# Designing a minibinder against a LOB domain-containing protein

A tyrosine, part oily ring and part hydrogen-bonding hydroxyl, stands out on one helix of our target, a LOB domain-containing protein from Pentapetalae. Around it lies a mostly helical site that mixes nonpolar and charged side chains.

Target sequence: MSNPTSSRCAACKYLRRRCPQDCICSPYFPSNDPQRFAYVHKIYGASNVGKLLQQLPERARFEAVESLYYEALCRIQDPVYGCAGIVSWLQQQIHDVESEIAKTRAEITITK

Starting minibinder, 63 residues: MKKKFKKKKIKKLKKKKKSIKKELEKIFLAPIVIFQVFGGSFPFDENSIKLLIKLKEILKSLD

A model of the two together, with the target as the first chain:
Amino acid sequence: MSNPTSSRCAACKYLRRRCPQDCICSPYFPSNDPQRFAYVHKIYGASNVGKLLQQLPERARFEAVESLYYEALCRIQDPVYGCAGIVSWLQQQIHDVESEIAKTRAEITITK
Amino acid sequence: MKKKFKKKKIKKLKKKKKSIKKELEKIFLAPIVIFQVFGGSFPFDENSIKLLIKLKEILKSLD
């Protein structure tokens, strides 16, 4: 049994296709948030999103779509580097923490 | 006293490092899985693929 046209998820509405009862995209792209699918589709493509969801267990699918949406927003705002700035910043935070640990361990050794 | 304070500081710093690792894993879980599943044939540009490879190595090094 197929869903009525007015109840199609955002993905099926955007792609102008029938939204089946077991649509793999439906739980993650609600019709009340069309921009969510539009951005993910623009960056990743609907076929690739569908392939990703099929490869994941159901329990992981929501977080995966959240991650795709976040990365799509980054690429729209910075088409060349996307999330690279955030990754570089976090990598620098890790480096700084590791340096401080090493410094503090050396200070303990000296005070012996 | 000073030695005990410095050891407590190290424990706090290790906790912060673990928190940063969790943030990276949460933000980039799907892109890492996409790279693993599609082997770099995903339609992202070469810079994004290089970033995902580097991110995977960073997360592995934090274990």

That tyrosine is target Y70, and binder I27 rests against it. The binder meets the site with a long first helix, a loop and a second helix. All structures and binding outcomes here come from a model, and none has been measured. Each design mutates the current lead, meaning the best design so far, beginning with the starting sequence.

## 1. V37Y

Binder V37, late in the first helix, lies against target Q55. With tyrosine there, computed binding is about the same, and the current lead stays. The ring finds no stable partner, so its extra bulk apparently goes unused.

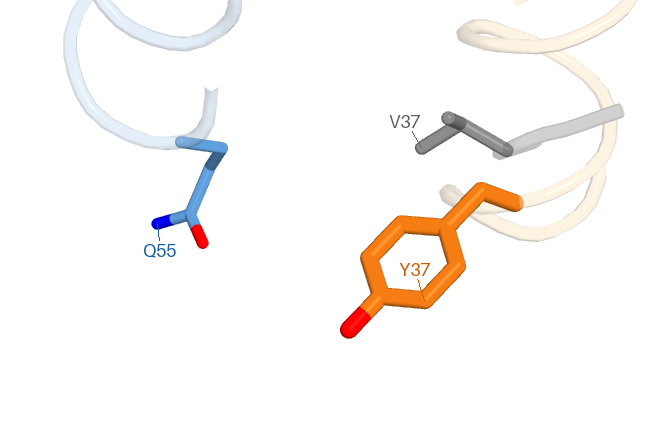
V37Y beside target Q55, with the old side chain in gray, the new one in orange and target residues in blue. Here and below, any dashes link polar atoms that lie close in one sampled model; a bond that most other predictions lack is treated as absent in the text.

## 2. L24M

Binder L24, midway along the first helix, touches target L90. Methionine leaves predicted binding essentially unchanged and is not kept. It meets the same leucine, which suggests that either nonpolar chain can cover this spot.

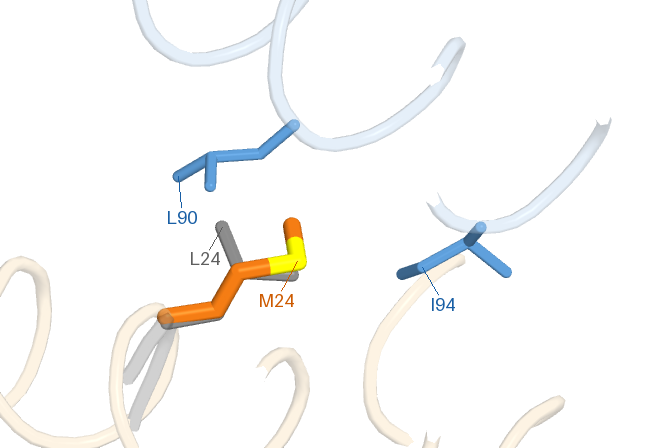
L24M with target L90 and I94.

## 3. L24E/F28Y/I34W

In the binder's first helix, L24 touches target L90, F28 touches target V87, and I34 touches target L52 and L68. Computed binding goes down, and the mutations are dropped.

Binder E24 hydrogen-bonds to target Q91, Y28 only grazes the target, and W34 lies against target Y44 and N48. Giving up the original nonpolar contacts may outweigh these gains, though no single mutation can be blamed.

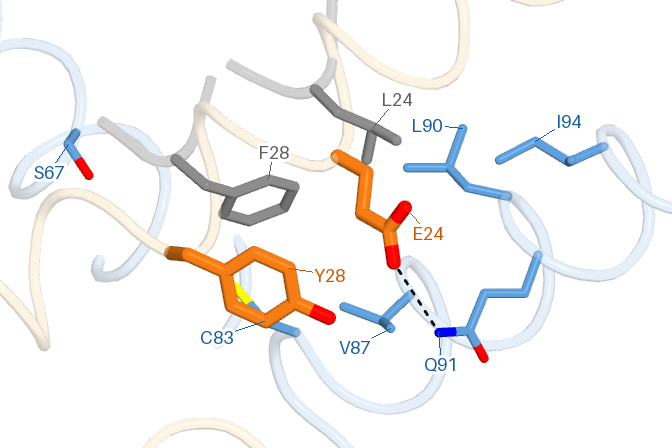
L24E and F28Y near target V87, L90 and Q91.

## 4. I20F/D45Q/I58L

Binder I20 in the first helix sits against target L90, Q93 and I94. Loop residue D45 brushes target R75 and V80, and I58 in the second helix meets target Q91. Predicted binding holds steady, so the current lead stays.

Binder F20 adds target W89, while Q45 rests on target R75 and hydrogen-bonds to the backbone of target P79. Binder L58 nearly loses its contact, so gains and losses may cancel.

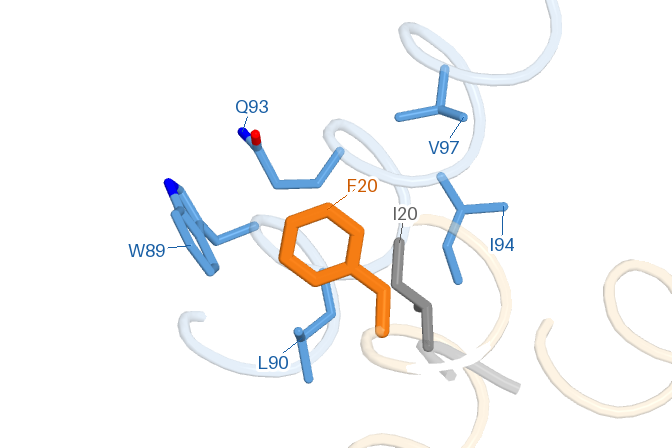
I20F among target W89, L90, Q93 and I94.

## 5. I10Q

Binder I10, early in the first helix, lies against target T104 and R105. Glutamine is predicted to weaken binding and is discarded. The model cannot place this binder reliably, leaving no new contacts to read. Isoleucine may suit the nonpolar parts of those target side chains better than an amide does.

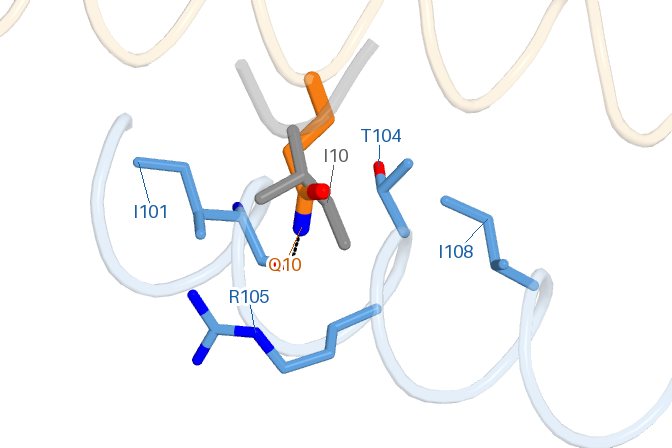
I10Q with target I101, T104, R105 and I108.

## 6. K14Y

Binder K14 in the first helix holds its positive charge close to that of target R105. Computed binding hardly moves, and lysine stays. The tyrosine hydrogen-bonds to target R105 and leans on target I101. This looks favorable, so the contacts do not explain the flat result.

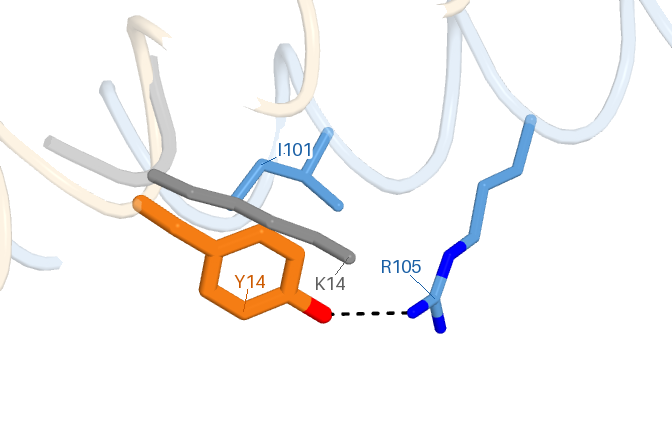
K14Y beside target I101 and R105.

## 7. K26T/I34R/P43L

In the binder's first helix, K26 skims target S67 and I34 touches target L52 and L68. Loop residue P43 meets target N48. Computed binding goes up, and this design becomes the current lead.

Binder T26 makes a backbone hydrogen bond to target S67, and L43 rests on target Y44. Binder R34 lies along target Y44 and L68 and forms a salt bridge with target E71, although the positive target R75 is close. Binder E23 also gains a hydrogen bond to target Y70. The new polar pairings plausibly help, but this design cannot divide the credit.

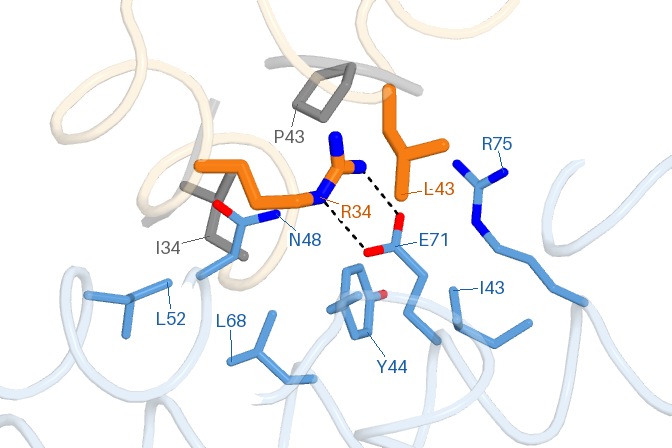
I34R and P43L with target Y44, N48, L68, E71 and R75.

## 8. I10D/K16Y/V37Q

Along the binder's first helix, I10 touches target T104 and R105, K16 touches target V97, and V37 touches target L52 and Q55. Computed binding goes down sharply, and none of the mutations is kept.

No dependable arrangement of the complex emerges. As in design 5, a polar group replaces binder I10, making that mutation a suspect, though the others may contribute.

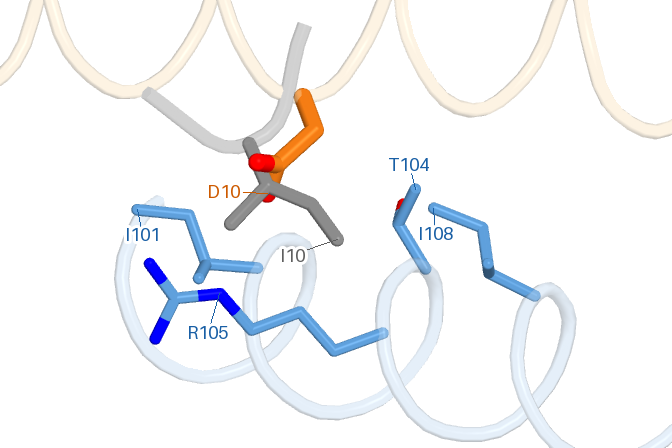
I10D with target I101, T104, R105 and I108.

## 9. L13F/I20M/L51Y

In the first helix, binder L13 covers target V97, E100 and I101, and binder I20 covers target L90, Q93 and I94. In the second, L51 sits on target C83, A84 and V87. The combination is predicted to weaken binding greatly and is dropped.

Binder F13 and M20 retain the old partners, but Y51 keeps only target A84, and nearby binder K54 loses its hydrogen bond to target S88. Tyrosine may fit this patch poorly, although it is not tested alone.

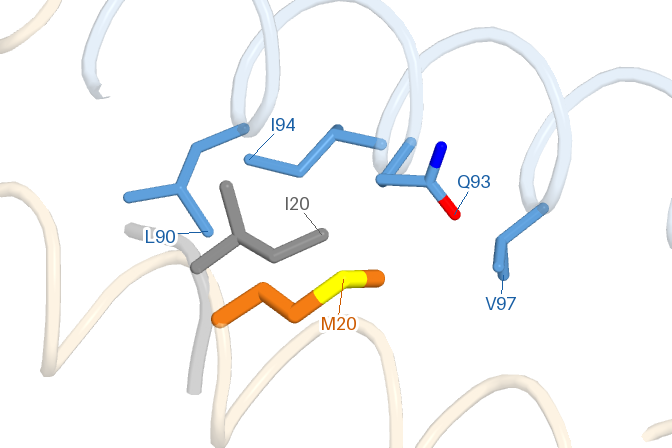
I20M among target L90, Q93, I94 and V97.

## 10. T26K/R34D/F42E

Binder T26 bonds to target S67, R34 pairs with target E71, and loop residue F42 lies on target Y44 and N48. Computed binding goes down, so the current lead stands.

Neither new acid holds a lasting contact, and binder K26 only brushes target S67. Repulsion between binder D34 and target E71 could contribute, as could the loss of the aromatic ring.

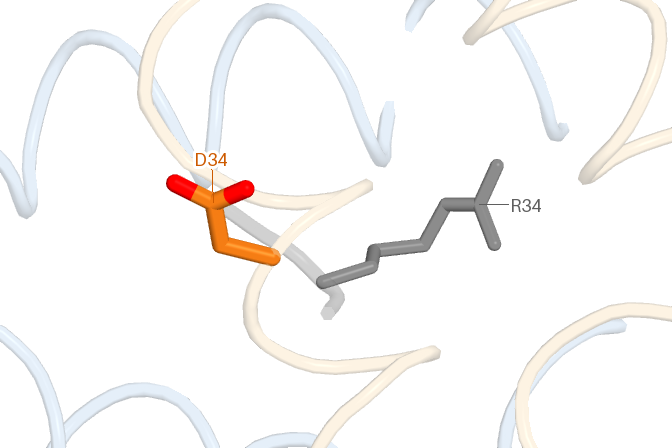
R34D, with the old binder overlaid on the new pose and no target residue near enough to draw.

## 11. K17H/A30E/V37F

In the binder's first helix, K17 forms a salt bridge with target E98, A30 nestles against target S67, L68 and E71, and V37 meets target L52 and Q55. A large fall in computed binding rules this design out.

Binder H17 hydrogen-bonds to target E98, F37 keeps only target L52, and E30 has no settled partner. Putting a larger, negative side chain beside target E71 is a plausible cause, though not an isolated one.

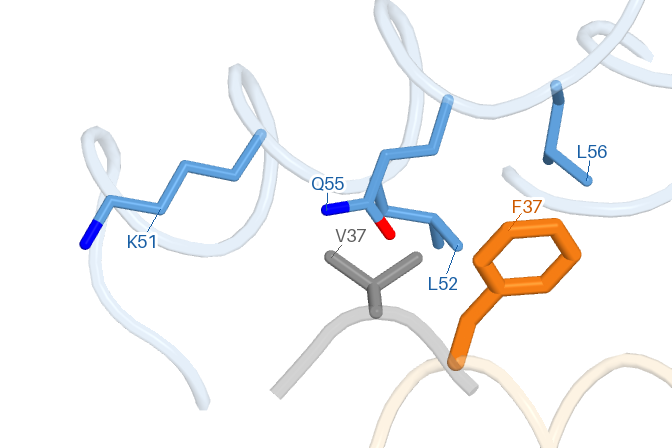
V37F near target K51, L52, Q55 and L56.

## 12. R34E

Binder R34 touches target Y44 and L68 and pairs with target E71. Reversing its charge is predicted to weaken binding, and arginine stays. The glutamate keeps only target Y44. Pairing with target E71 seems to matter more than relieving repulsion from target R75.

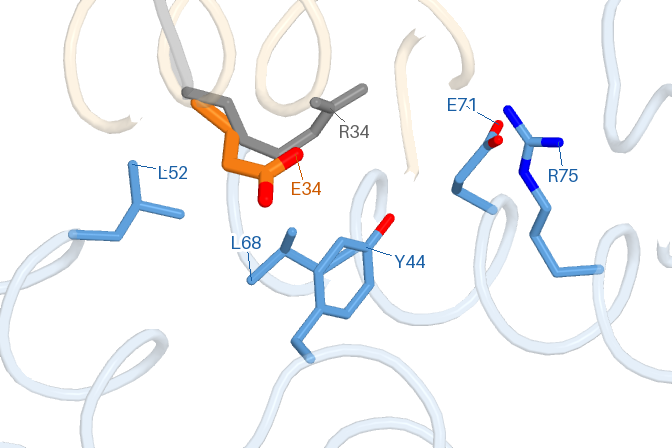
R34E with target Y44, L68, E71 and R75.

## 13. R34I

This mutation returns binder R34, the partner of target E71, to the starting isoleucine. Computed binding goes down, and the reversion is not kept. Isoleucine scarcely reaches target L68, and the bond between binder E23 and target Y70 disappears. Since binder T26 and L43 remain, the arginine itself appears to contribute to the current lead.

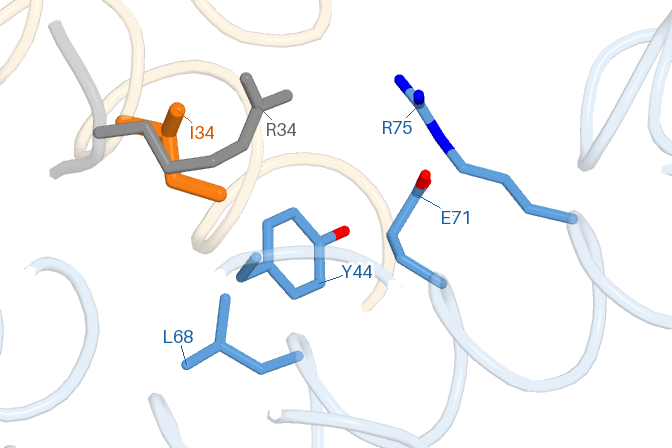
R34I with target Y44, L68, E71 and R75.

## 14. K6S

Near the start of the first helix, binder K6 touches target T104, E107 and I108, forming a salt bridge with the glutamate. Serine is predicted to strengthen binding, and the design becomes the current lead.

Binder S6 touches only target I108, so the contacts do not explain the gain. One possibility is reduced charge repulsion within this lysine-rich helix.

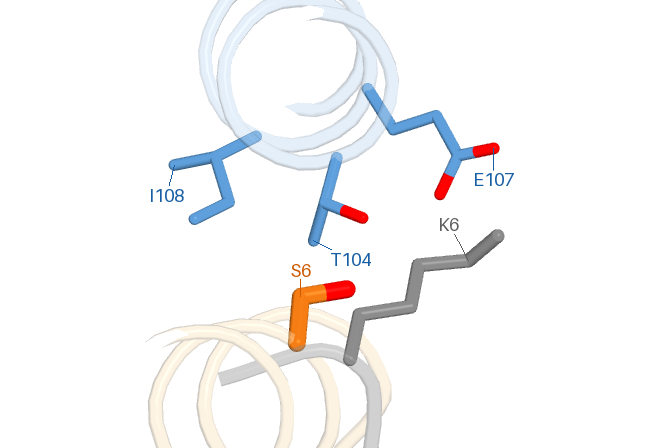
K6S beside target T104, E107 and I108.

## 15. K16L/R34V/F42I

Binder K16 touches target V97, R34 engages target Y44, L68 and E71, and F42 rests on target Y44. Computed binding goes down steeply, and the set is discarded.

Binder L16 keeps the same partner, but V34 reaches only target L52 and I42 just skims target N48. The lost salt bridge and lost cover on target Y44 are likely contributors.

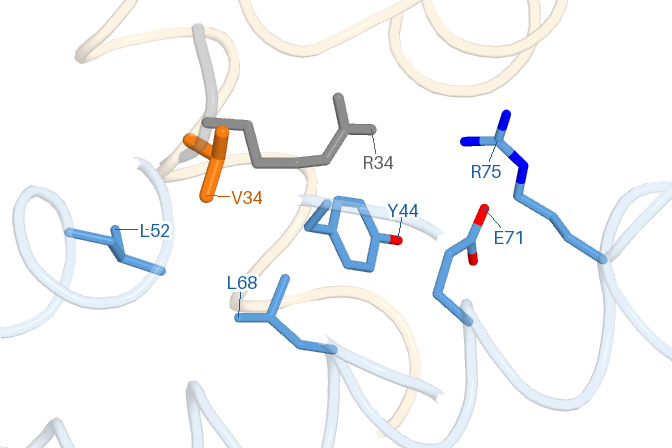
R34V with target Y44, L52, L68 and E71.

## 16. V33I

Binder V33 in the first helix sits against target L52 and L56. With isoleucine, computed binding goes down, so valine stays. Both leucines remain in contact, while target E71 now touches binder P31 in place of A30. The extra carbon may nudge a closely fitted helix.

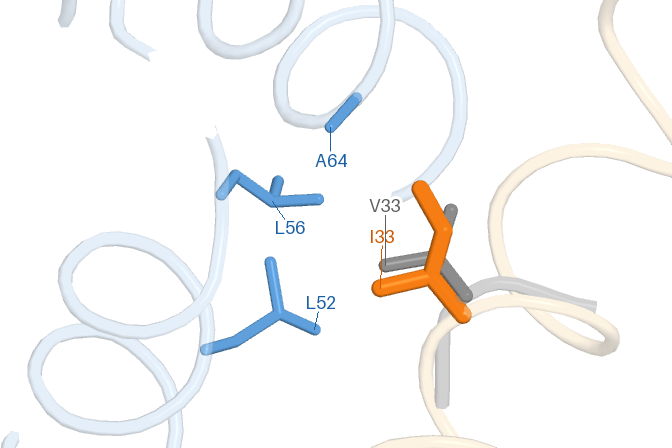
V33I near target L52, L56 and A64.

## 17. T26K

Binder T26 rests against target S67 and makes a backbone hydrogen bond to it. Restoring the starting lysine is predicted to weaken binding greatly, and threonine is retained.

The backbone bond survives, but the close fit against the serine does not. Binder E23 loses its bond to target Y70 and L51 loses target A84, although D45 gains a salt bridge with target R75. Compact threonine probably seats this stretch better.

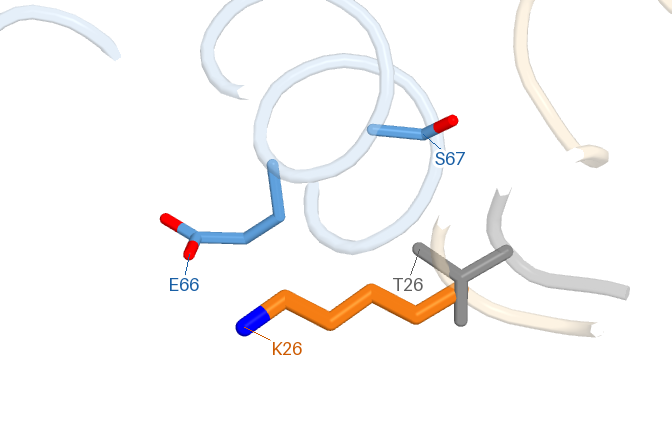
T26K beside target E66 and S67.

## 18. L55I

Binder L55 in the second helix touches target V87. Computed binding goes up, making this design the current lead. Isoleucine touches the same valine, so the contacts offer no clear explanation. Branching closer to the backbone may give a snugger fit.

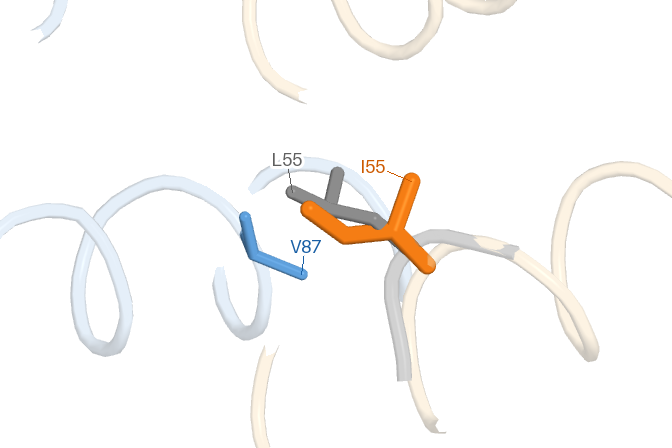
L55I beside target V87.

## 19. R34K

Binder R34 lies on target Y44 and pairs with target E71, close to target R75. Lysine sends computed binding down sharply and is not kept.

The salt bridge persists, so positive charge alone seems insufficient. In the loop, binder F42 loses target N48, and binder L43 loses target Y44 and R75. Arginine's broad, flat guanidinium group may organize this region in a way lysine cannot.

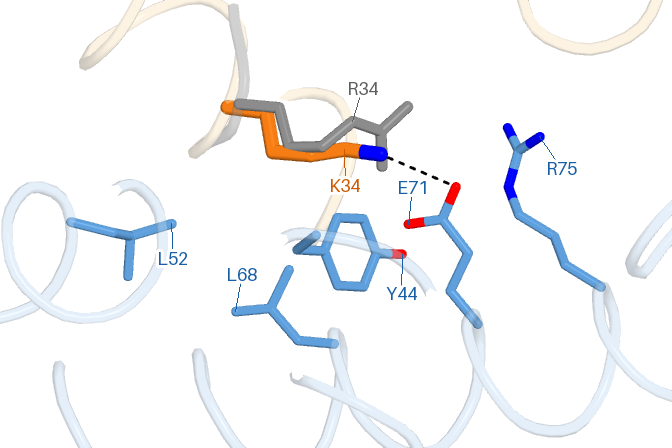
R34K with target Y44, L68, E71 and R75.

## What the predictions favor

Design 18 is the best overall. It carries K6S/K26T/I34R/P43L/L55I and is predicted to bind far more strongly than the start.

Final sequence: MKKKFSKKKIKKLKKKKKSIKKELETIFLAPIVRFQVFGGSFLFDENSIKLLIKIKEILKSLD

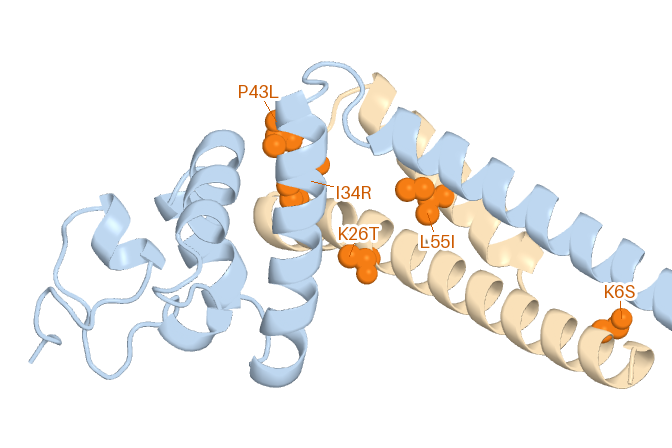
The final complex, with the target in pale blue, the binder in pale orange and side chains that differ from the start as orange spheres.

In the middle of the interface, the predictions favor arginine at binder position 34, facing target Y44 and E71, and threonine at 26, against target S67. Glutamate, isoleucine and even lysine fall short at 34, as does lysine at 26. Nearby, they favor valine over isoleucine at 33 and probably a small residue at 30. Binder F42 and L43 cover target Y44, though neither is tested alone.

Along the target helix that runs from C83 to I108, the predictions favor keeping nonpolar side chains at binder positions 10, 13, 20, 24, 51 and 55. The most direct evidence is for isoleucine at 10 and 55, while 24 accepts leucine or methionine. Serine is preferred to lysine at 6.

The predictions argue against polar residues at binder position 10 and, less certainly because the mutations come in groups, against acids at 24, 30 or 42 and tyrosine at 51. Added aromatic bulk at 14, 20 or 37 brings no computed gain in the designs tried.